# Nanobody substitutions at a helical site on a RelE/ParE family toxin

A surface that mixes aromatic, aliphatic and charged side chains requires a binder to cover nonpolar patches without leaving polar groups unpartnered. The largely helical site on this type II toxin-antitoxin system RelE/ParE family toxin, from an unclassified Flavobacterium, posed that problem for a nanobody.

Target sequence: MKIKFSKIAQLEYEEIIYYLYDNFGKEKATKFSDLLKQNLKQVKQFPESFSFFQNTDKRKFMVNPYITVIYYVNKDLECVEILNFWFNRSNPEVLLQHL

Starting nanobody: QVQLVESGGGLVQAGGSLRLSCAASGRTSSNQAMGWFRQAQGKEREFVATITLIFGSTYYTNSVKGRFTISRDDATNTVYLQMNSLKPEDTAIYYCAARDISSRRDPRDEDAYDYWGQGTQVTVSS

Backbone model:
């Protein structure tokens, strides 16, 4: 299947990368990018292998302990739609301080 | 470092086609986009096309829209520029460029790109 990012997900990815780069350096930001690429390869091959997000038709996977990706399998378009990046903490402002 | 090697340039008649390739090697994991710029004799280097490596989004300068297509092969870290319906005004040295994860500049600006190839000549005869 093809992979497509929503515009919101693209902005969230860039915000995460900039935050990681600014606070933890290039290698940390690169590691996140690499982990995401590995997850995307698995989702492309096995799009329905990950659990559902809450009580929705959307699915999820974790990039690391702090960040979850929400996606939708669009069978009509034969693509995986990456919808959002979600922070795994109950207080996103506290998590952003630690990222 | 990232090393970029262009290939596929040459001489072609107007209306013809060429496919440029750019192979990336070295520490490519931090690259977020790859693109093509061109420089005609006596002119400043200009943006042609770019593709984002995570999202797959493509951007083109207006003069090449509908004629040029940028694509990538993730398995080989290679980006292609398919150039159709070539015109003499497309004659230039074509440079491959890669955008590092640290860049925040507009991907249509050459200043957004940290690594550059040596360039490949494309000549379109009328």
């Amino acid at each position: 299947m093809k992979i497509k990012f929503s515009k919101i997900a693209q902005l969230e990815y860039e915000e995460i990368i900039y935050y990681l780069y600014d606070n933890f350096g290039k290698e940390k930001a690169t590691k996140f990018s690499d982990l995401l690429k590995q997850n995307l390869k698995q989702v492309k091959q096995f799009p329905e292998s990950f659990s559902f997000f809450q009580n929705t038709d959307k699915r999820k996977f974790m990039v690391n302990p702090y960040i979850t990706v929400i996606y939708y399998v669009n069978k009509d378009l034969e693509c995986v739609e990456i919808l959002n990046f979600w922070f795994n903490r109950s207080n996103p402002e506290v998590l952003l301080q630690h990222l | 470092q990232v090393q970029l090697v262009e290939s596929g340039g040459g001489l072609v008649q107007a209306g013809g086609s060429l496919r440029l390739s750019c192979a990336a090697s070295g520490r490519t994991s931090s690259n977020q986009a790859m693109g093509w710029f061109r420089q005609a004799q006596g002119k400043e280097r200009e943006f042609v096309a770019t593709i984002t490596l995570i999202f797959g989004s493509t951007y083109y300068t207006n003069s090449v829209k509908g004629r040029f297509t940028i694509s990538r092969d993730d398995a080989t870290n290679t980006v292609y520029l398919q150039m159709n319906s070539l015109k003499p005004e497309d004659t230039a040295i074509y440079y491959c460029a890669a955008r590092d994860i640290s860049s925040r500049r507009d991907p249509r600006d050459e200043d957004a790109y940290d690594y550059w190839g040596q360039g490949t000549q494309v000549t379109v005869s009328s």

Numbering ran sequentially along each chain and followed no antibody scheme. Each step modified the incumbent, meaning the best design so far, and was compared with it. All structures and outcomes were predicted by a model, and none was checked by experiment.

## 1. p.Gln32Glu

With p.Gln32Glu in CDR1, computed binding stayed about level, and the starting design remained the incumbent. Glutamine had hydrogen-bonded to target Tyr13 and Ser33, whereas glutamate made no lasting contact. Packing against target Lys26 also passed from binder Ile101 to Asp100. The lost hydrogen bonds apparently cost little in this setting.

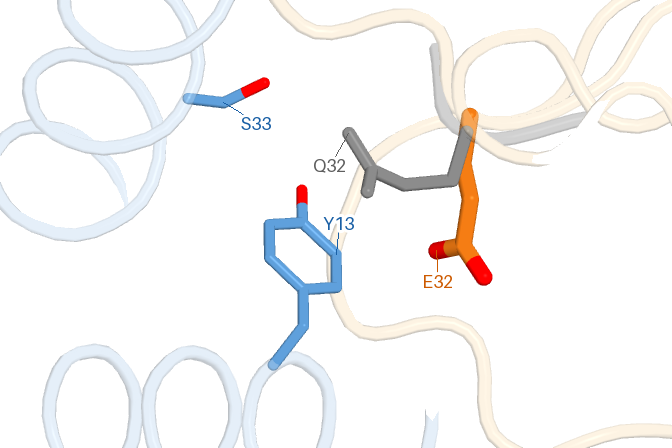
The p.Gln32Glu substitution, with the old side chain in gray, the new one in orange, and target Tyr13 and Ser33 in blue. Throughout, dashed lines are the polar contacts of just the one model drawn; the discussion ignores those that don't recur across predictions.

## 2. p.Ser30Tyr

Computed binding went down with p.Ser30Tyr in CDR1. Serine had only grazed target Lys26 and Thr30, and the variant could not be placed reliably on the toxin. A phenol ring may have needed more room than this position offered.

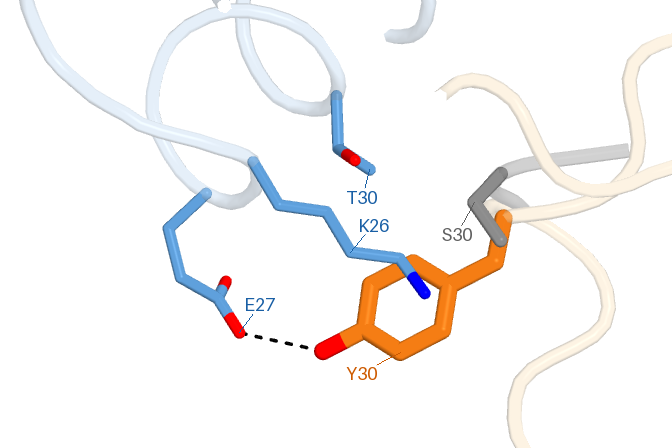
The p.Ser30Tyr substitution beside target Lys26, Glu27 and Thr30.

## 3. p.Arg104Thr

The CDR3 substitution p.Arg104Thr sent computed binding sharply down. Arginine had rested against target Tyr18 and formed a salt bridge with Asp22. No dependable complex emerged for the variant, but short, neutral threonine probably could replace neither interaction.

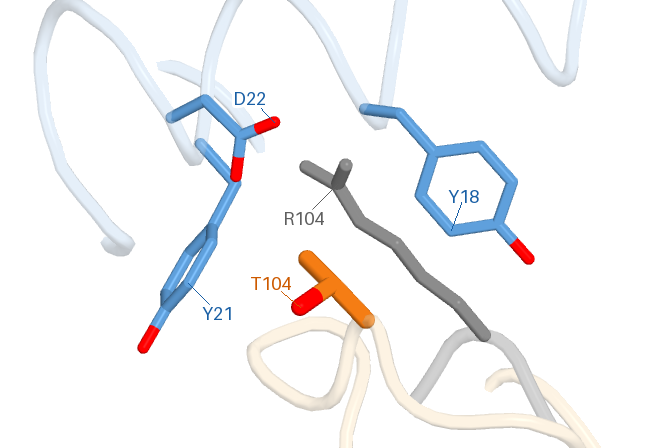
The p.Arg104Thr substitution with target Tyr18, Tyr21 and Asp22.

## 4. p.Phe55Ile

After p.Phe55Ile in CDR2, computed binding went down. Phenylalanine had packed against target Phe5, Gln10 and Tyr13, while the variant's placement was uncertain. Because isoleucine is also nonpolar, the loss suggested that this aromatic patch preferred a flat ring to a branched chain.

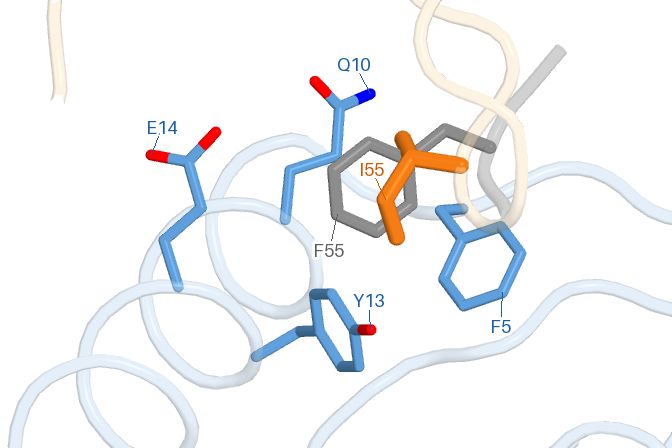
The p.Phe55Ile substitution near target Phe5, Gln10, Tyr13 and Glu14.

## 5. p.Ile101Phe

Computed binding went far down with p.Ile101Phe in CDR3. Isoleucine had fitted against target Ile17, Lys26 and Ala29. The variant had no well-defined pose, possibly because the larger, rigid ring crowded those residues.

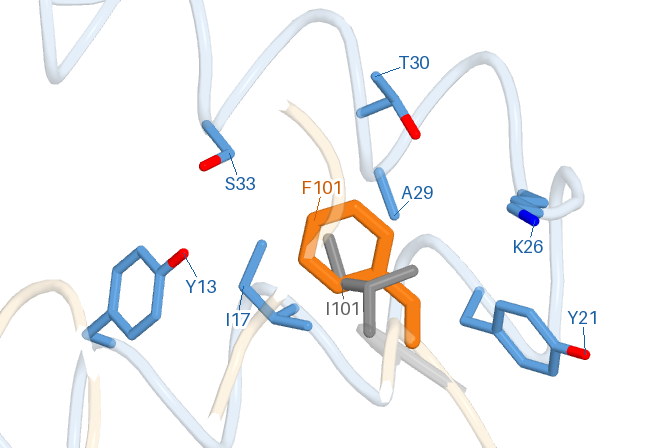
The p.Ile101Phe substitution among target residues including Ile17, Lys26 and Ala29.

## 6. p.Gln32His

Introducing p.Gln32His in CDR1 drove computed binding steeply down. The variant could not be positioned with confidence. Glutamate had shed the hydrogen bonds to target Tyr13 and Ser33 without evident cost, so the shape of the histidine ring was a likelier cause than the loss of those bonds alone.

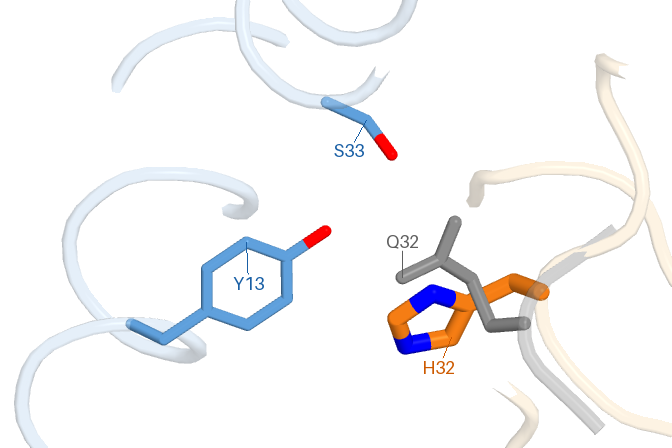
The p.Gln32His substitution beside target Tyr13 and Ser33.

## 7. p.Asp100Asn

With p.Asp100Asn in CDR3, computed binding went down by a wide margin. Aspartate had formed a salt bridge with target Lys26, and the variant gave no trustworthy pose. Asparagine is similar in size but neutral, which pointed to the negative charge as the important feature.

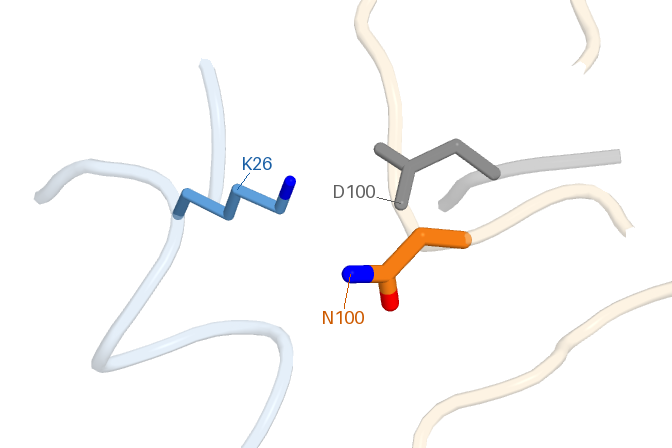
The p.Asp100Asn substitution with target Lys26.

## 8. p.Asn31Leu

The CDR1 substitution p.Asn31Leu sent computed binding sharply up, and the variant became the incumbent. Leucine, like asparagine, only brushed target Lys37, so its own contacts did not explain the gain.

Elsewhere, binder Ser30 and Ile101 gained packing against target Thr30, and binder Ser57 gained a hydrogen bond to target Gln10. Binder Gln32, Ile101 and Ser102 lost their contacts with target Ser33, Lys26 and Tyr21, respectively. Leucine may have acted indirectly, by changing how the loops sat on the toxin.

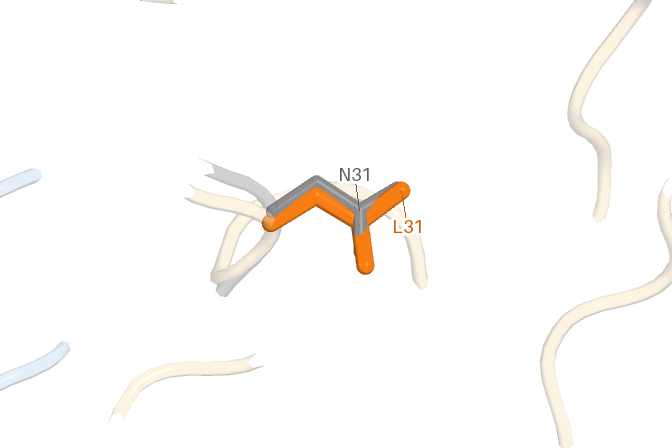
The p.Asn31Leu substitution, with no target residue close enough to be drawn.

## 9. p.Phe55Gln, p.Ser57Leu and p.Asp100Trp

When p.Phe55Gln and p.Ser57Leu in CDR2 were combined with p.Asp100Trp in CDR3, computed binding went far down. In the Leu31 incumbent, Phe55 had covered target Phe5, Gln10 and Tyr13, Ser57 had hydrogen-bonded to target Gln10, and Asp100 had paired with target Lys26. The variant lacked a reliable pose. A ring, a hydroxyl and a charge were replaced together, so no single substitution could be blamed.

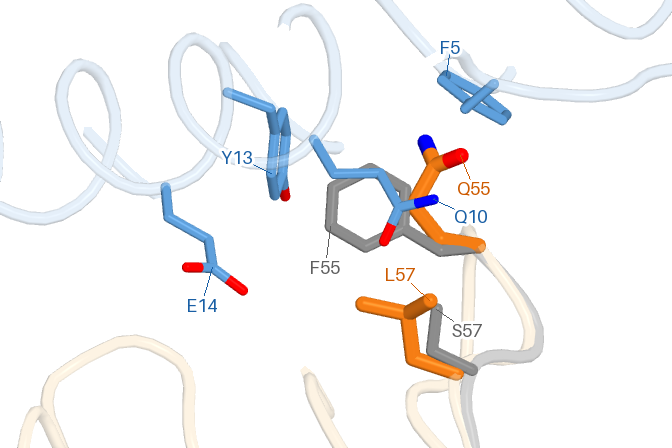
The p.Phe55Gln and p.Ser57Leu substitutions, laid onto the earlier design's pose, with target Phe5, Gln10, Tyr13 and Glu14.

## 10. p.Gln32Glu

Repeated on the Leu31 incumbent, p.Gln32Glu brought computed binding down. Glutamate again found no stable partner, giving up glutamine's hydrogen bond to target Tyr13. Binder Ser57 and Ile101 lost their contacts with target Gln10 and Tyr21, respectively, although binder Asp100 gained packing against target Lys26. The contrast with step 1 suggested that the cost depended on the neighboring loop sequence.

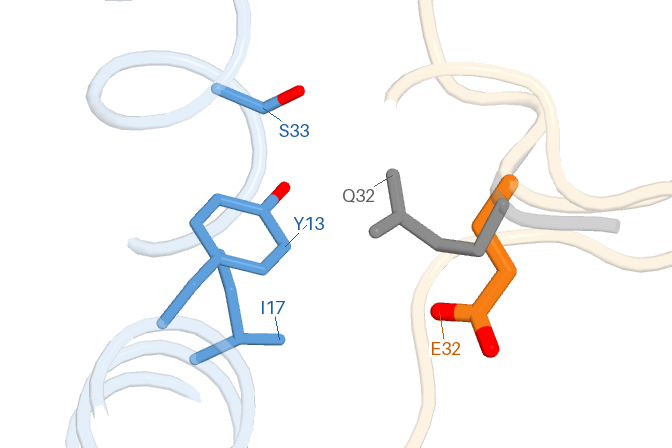
The p.Gln32Glu substitution near target Tyr13, Ile17 and Ser33.

## 11. p.Ser103Asn

Computed binding went down after p.Ser103Asn in CDR3. Serine had lain against target Tyr21, but asparagine held no persistent contact. Binder Gln32 lost its hydrogen bond to target Tyr13, and binder Ile101 lost packing against target Tyr21 and Thr30. Binder Ser102 picked up target Tyr21, and binder Arg104 gained a salt bridge to target Asp22, apparently without offsetting the losses.

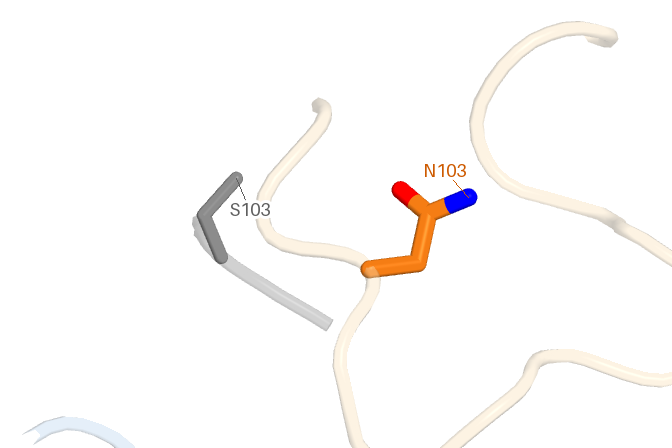
The p.Ser103Asn substitution, with the old binder laid onto the new pose and no target residue near enough to draw.

## 12. p.Ser102Ile

With p.Ser102Ile in CDR3, computed binding went steeply down. Serine had made only glancing contact with target Ile17, Tyr18 and Tyr21, and the variant's pose was unresolved. Although those neighbors offered nonpolar surface, a branched side chain may have been too bulky to fit beside them.

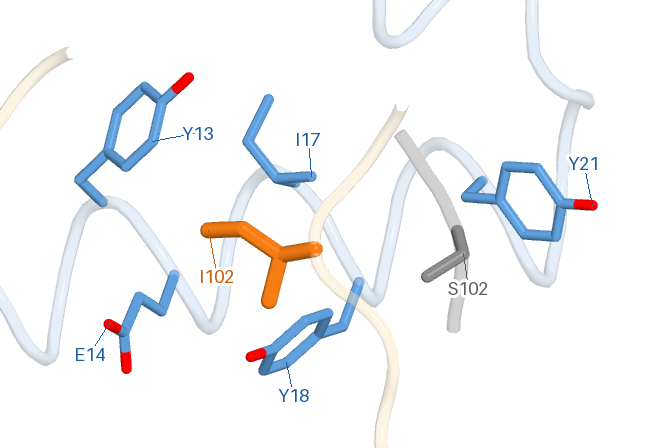
The p.Ser102Ile substitution, laid onto the earlier design's pose, with target residues including Ile17, Tyr18 and Tyr21.

## 13. p.Ile101Phe

On the Leu31 incumbent, p.Ile101Phe took computed binding far down, as it had in step 5. Here isoleucine had packed against target Ile17, Tyr21, Ala29 and Thr30, and phenylalanine again left the complex poorly defined. The position seemed intolerant of a ring in either setting.

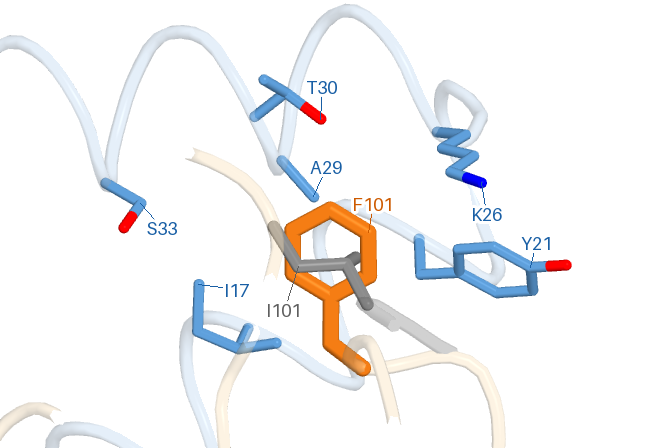
The p.Ile101Phe substitution among target residues including Ile17, Tyr21, Ala29 and Thr30.

## 14. p.Ser29Pro, p.Ile54Ala and p.Ile101Tyr

Together, p.Ser29Pro in CDR1, p.Ile54Ala in CDR2 and p.Ile101Tyr in CDR3 pushed computed binding sharply down. The backbone of binder Ser29 had hydrogen-bonded to target Lys37, and binder Ile54 had packed against target Phe5, Tyr13 and Lys37. The variant could not be placed reliably. Proline might have distorted CDR1, alanine offered less packing surface, and tyrosine resembled the phenylalanine already disfavored beside target Ile17 and Ala29, but these effects were not separated.

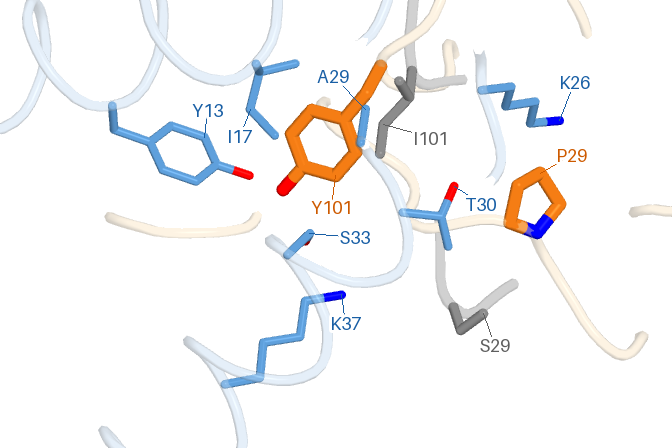
The p.Ile101Tyr and p.Ser29Pro substitutions, laid onto the earlier design's pose, with target residues including Ile17, Ala29 and Lys37.

## 15. p.Thr52Asn

Computed binding went up by a wide margin with p.Thr52Asn in CDR2, which was carried forward alongside Leu31. Neither threonine nor asparagine touched the target consistently, so the effect was probably indirect, perhaps through loop shape.

Binder framework residue Asp74 gained a salt bridge with target Lys44, while binder Gln32 and Ile101 recovered their contacts with target Ser33 and Lys26, respectively. The contacts acquired in step 8 with target Thr30 and Gln10 were lost.

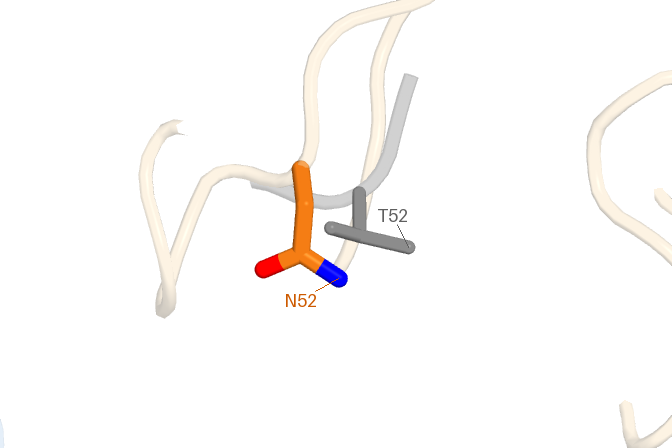
The p.Thr52Asn substitution, with no target residue within drawing range.

## 16. p.Arg104Val

After p.Arg104Val in CDR3, computed binding went far down. Valine kept neither the packing against target Tyr18 nor the salt bridge with target Asp22, and renewed contact between binder Ser30 and target Thr30 did not compensate. As with threonine, the likely cause was the loss of arginine's reach and charge.

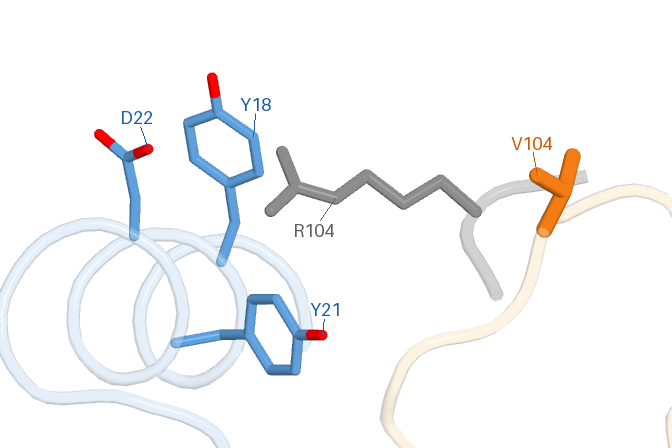
The p.Arg104Val substitution with target Tyr18, Tyr21 and Asp22.

## 17. p.Ser103Asn, p.Asp106Ser and p.Ala112Gly

When p.Ser103Asn, p.Asp106Ser and p.Ala112Gly were combined in CDR3, computed binding went up, and all three were kept. Binder Ser103 had only skimmed target Tyr18, and none of these positions held a lasting target contact before or after. Binder Ile101 lost packing against target Tyr21, so the contacts did not explain the gain. Alone, p.Ser103Asn had been unfavorable on an earlier incumbent, and no single substitution could be credited here.

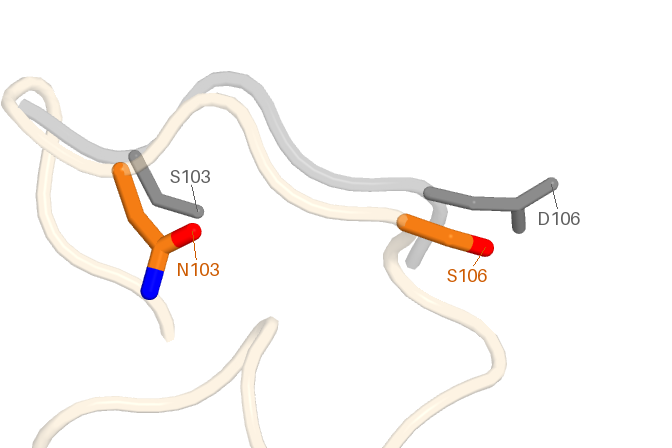
The p.Ser103Asn and p.Asp106Ser substitutions, with no target residue close enough to be shown.

## The final design and what the predictions favored

The best design carried p.Asn31Leu, p.Thr52Asn, p.Ser103Asn, p.Asp106Ser and p.Ala112Gly. Its computed binding was far above that of the starting nanobody, and its interface was predicted with confidence.

Final nanobody: QVQLVESGGGLVQAGGSLRLSCAASGRTSSLQAMGWFRQAQGKEREFVATINLIFGSTYYTNSVKGRFTISRDDATNTVYLQMNSLKPEDTAIYYCAARDISNRRSPRDEDGYDYWGQGTQVTVSS

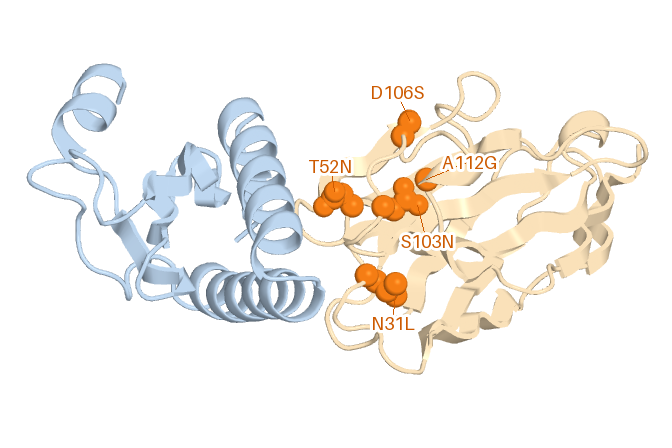
The whole final complex, with the target in pale blue, the binder in pale orange and the side chains that differ from the start as orange spheres.

The predictions favored keeping the side chains that carried the interface. In CDR3, these were a negative Asp100 opposite target Lys26, an aliphatic Ile101 against target Ile17, Lys26 and Ala29, a small Ser102 beside target Tyr21, and a long, positive Arg104 reaching target Tyr18 and Asp22. In CDR2, an aromatic Phe55 suited target Phe5, Gln10 and Tyr13, and in CDR1, the Gln32 amide suited target Tyr13 and Ser33. Binder Ile54, against target Tyr13 and Lys37, and binder Asp74, paired with target Lys44, completed the interface, although neither was tested alone.

Gains in computed binding came from positions with little or no direct contact, most clearly binder Leu31 and Asn52. The predictions argued against rings at binder positions 30, 32 and 101, added bulk at 102, removal of the ring at 55, and neutral replacements at 100 and 104.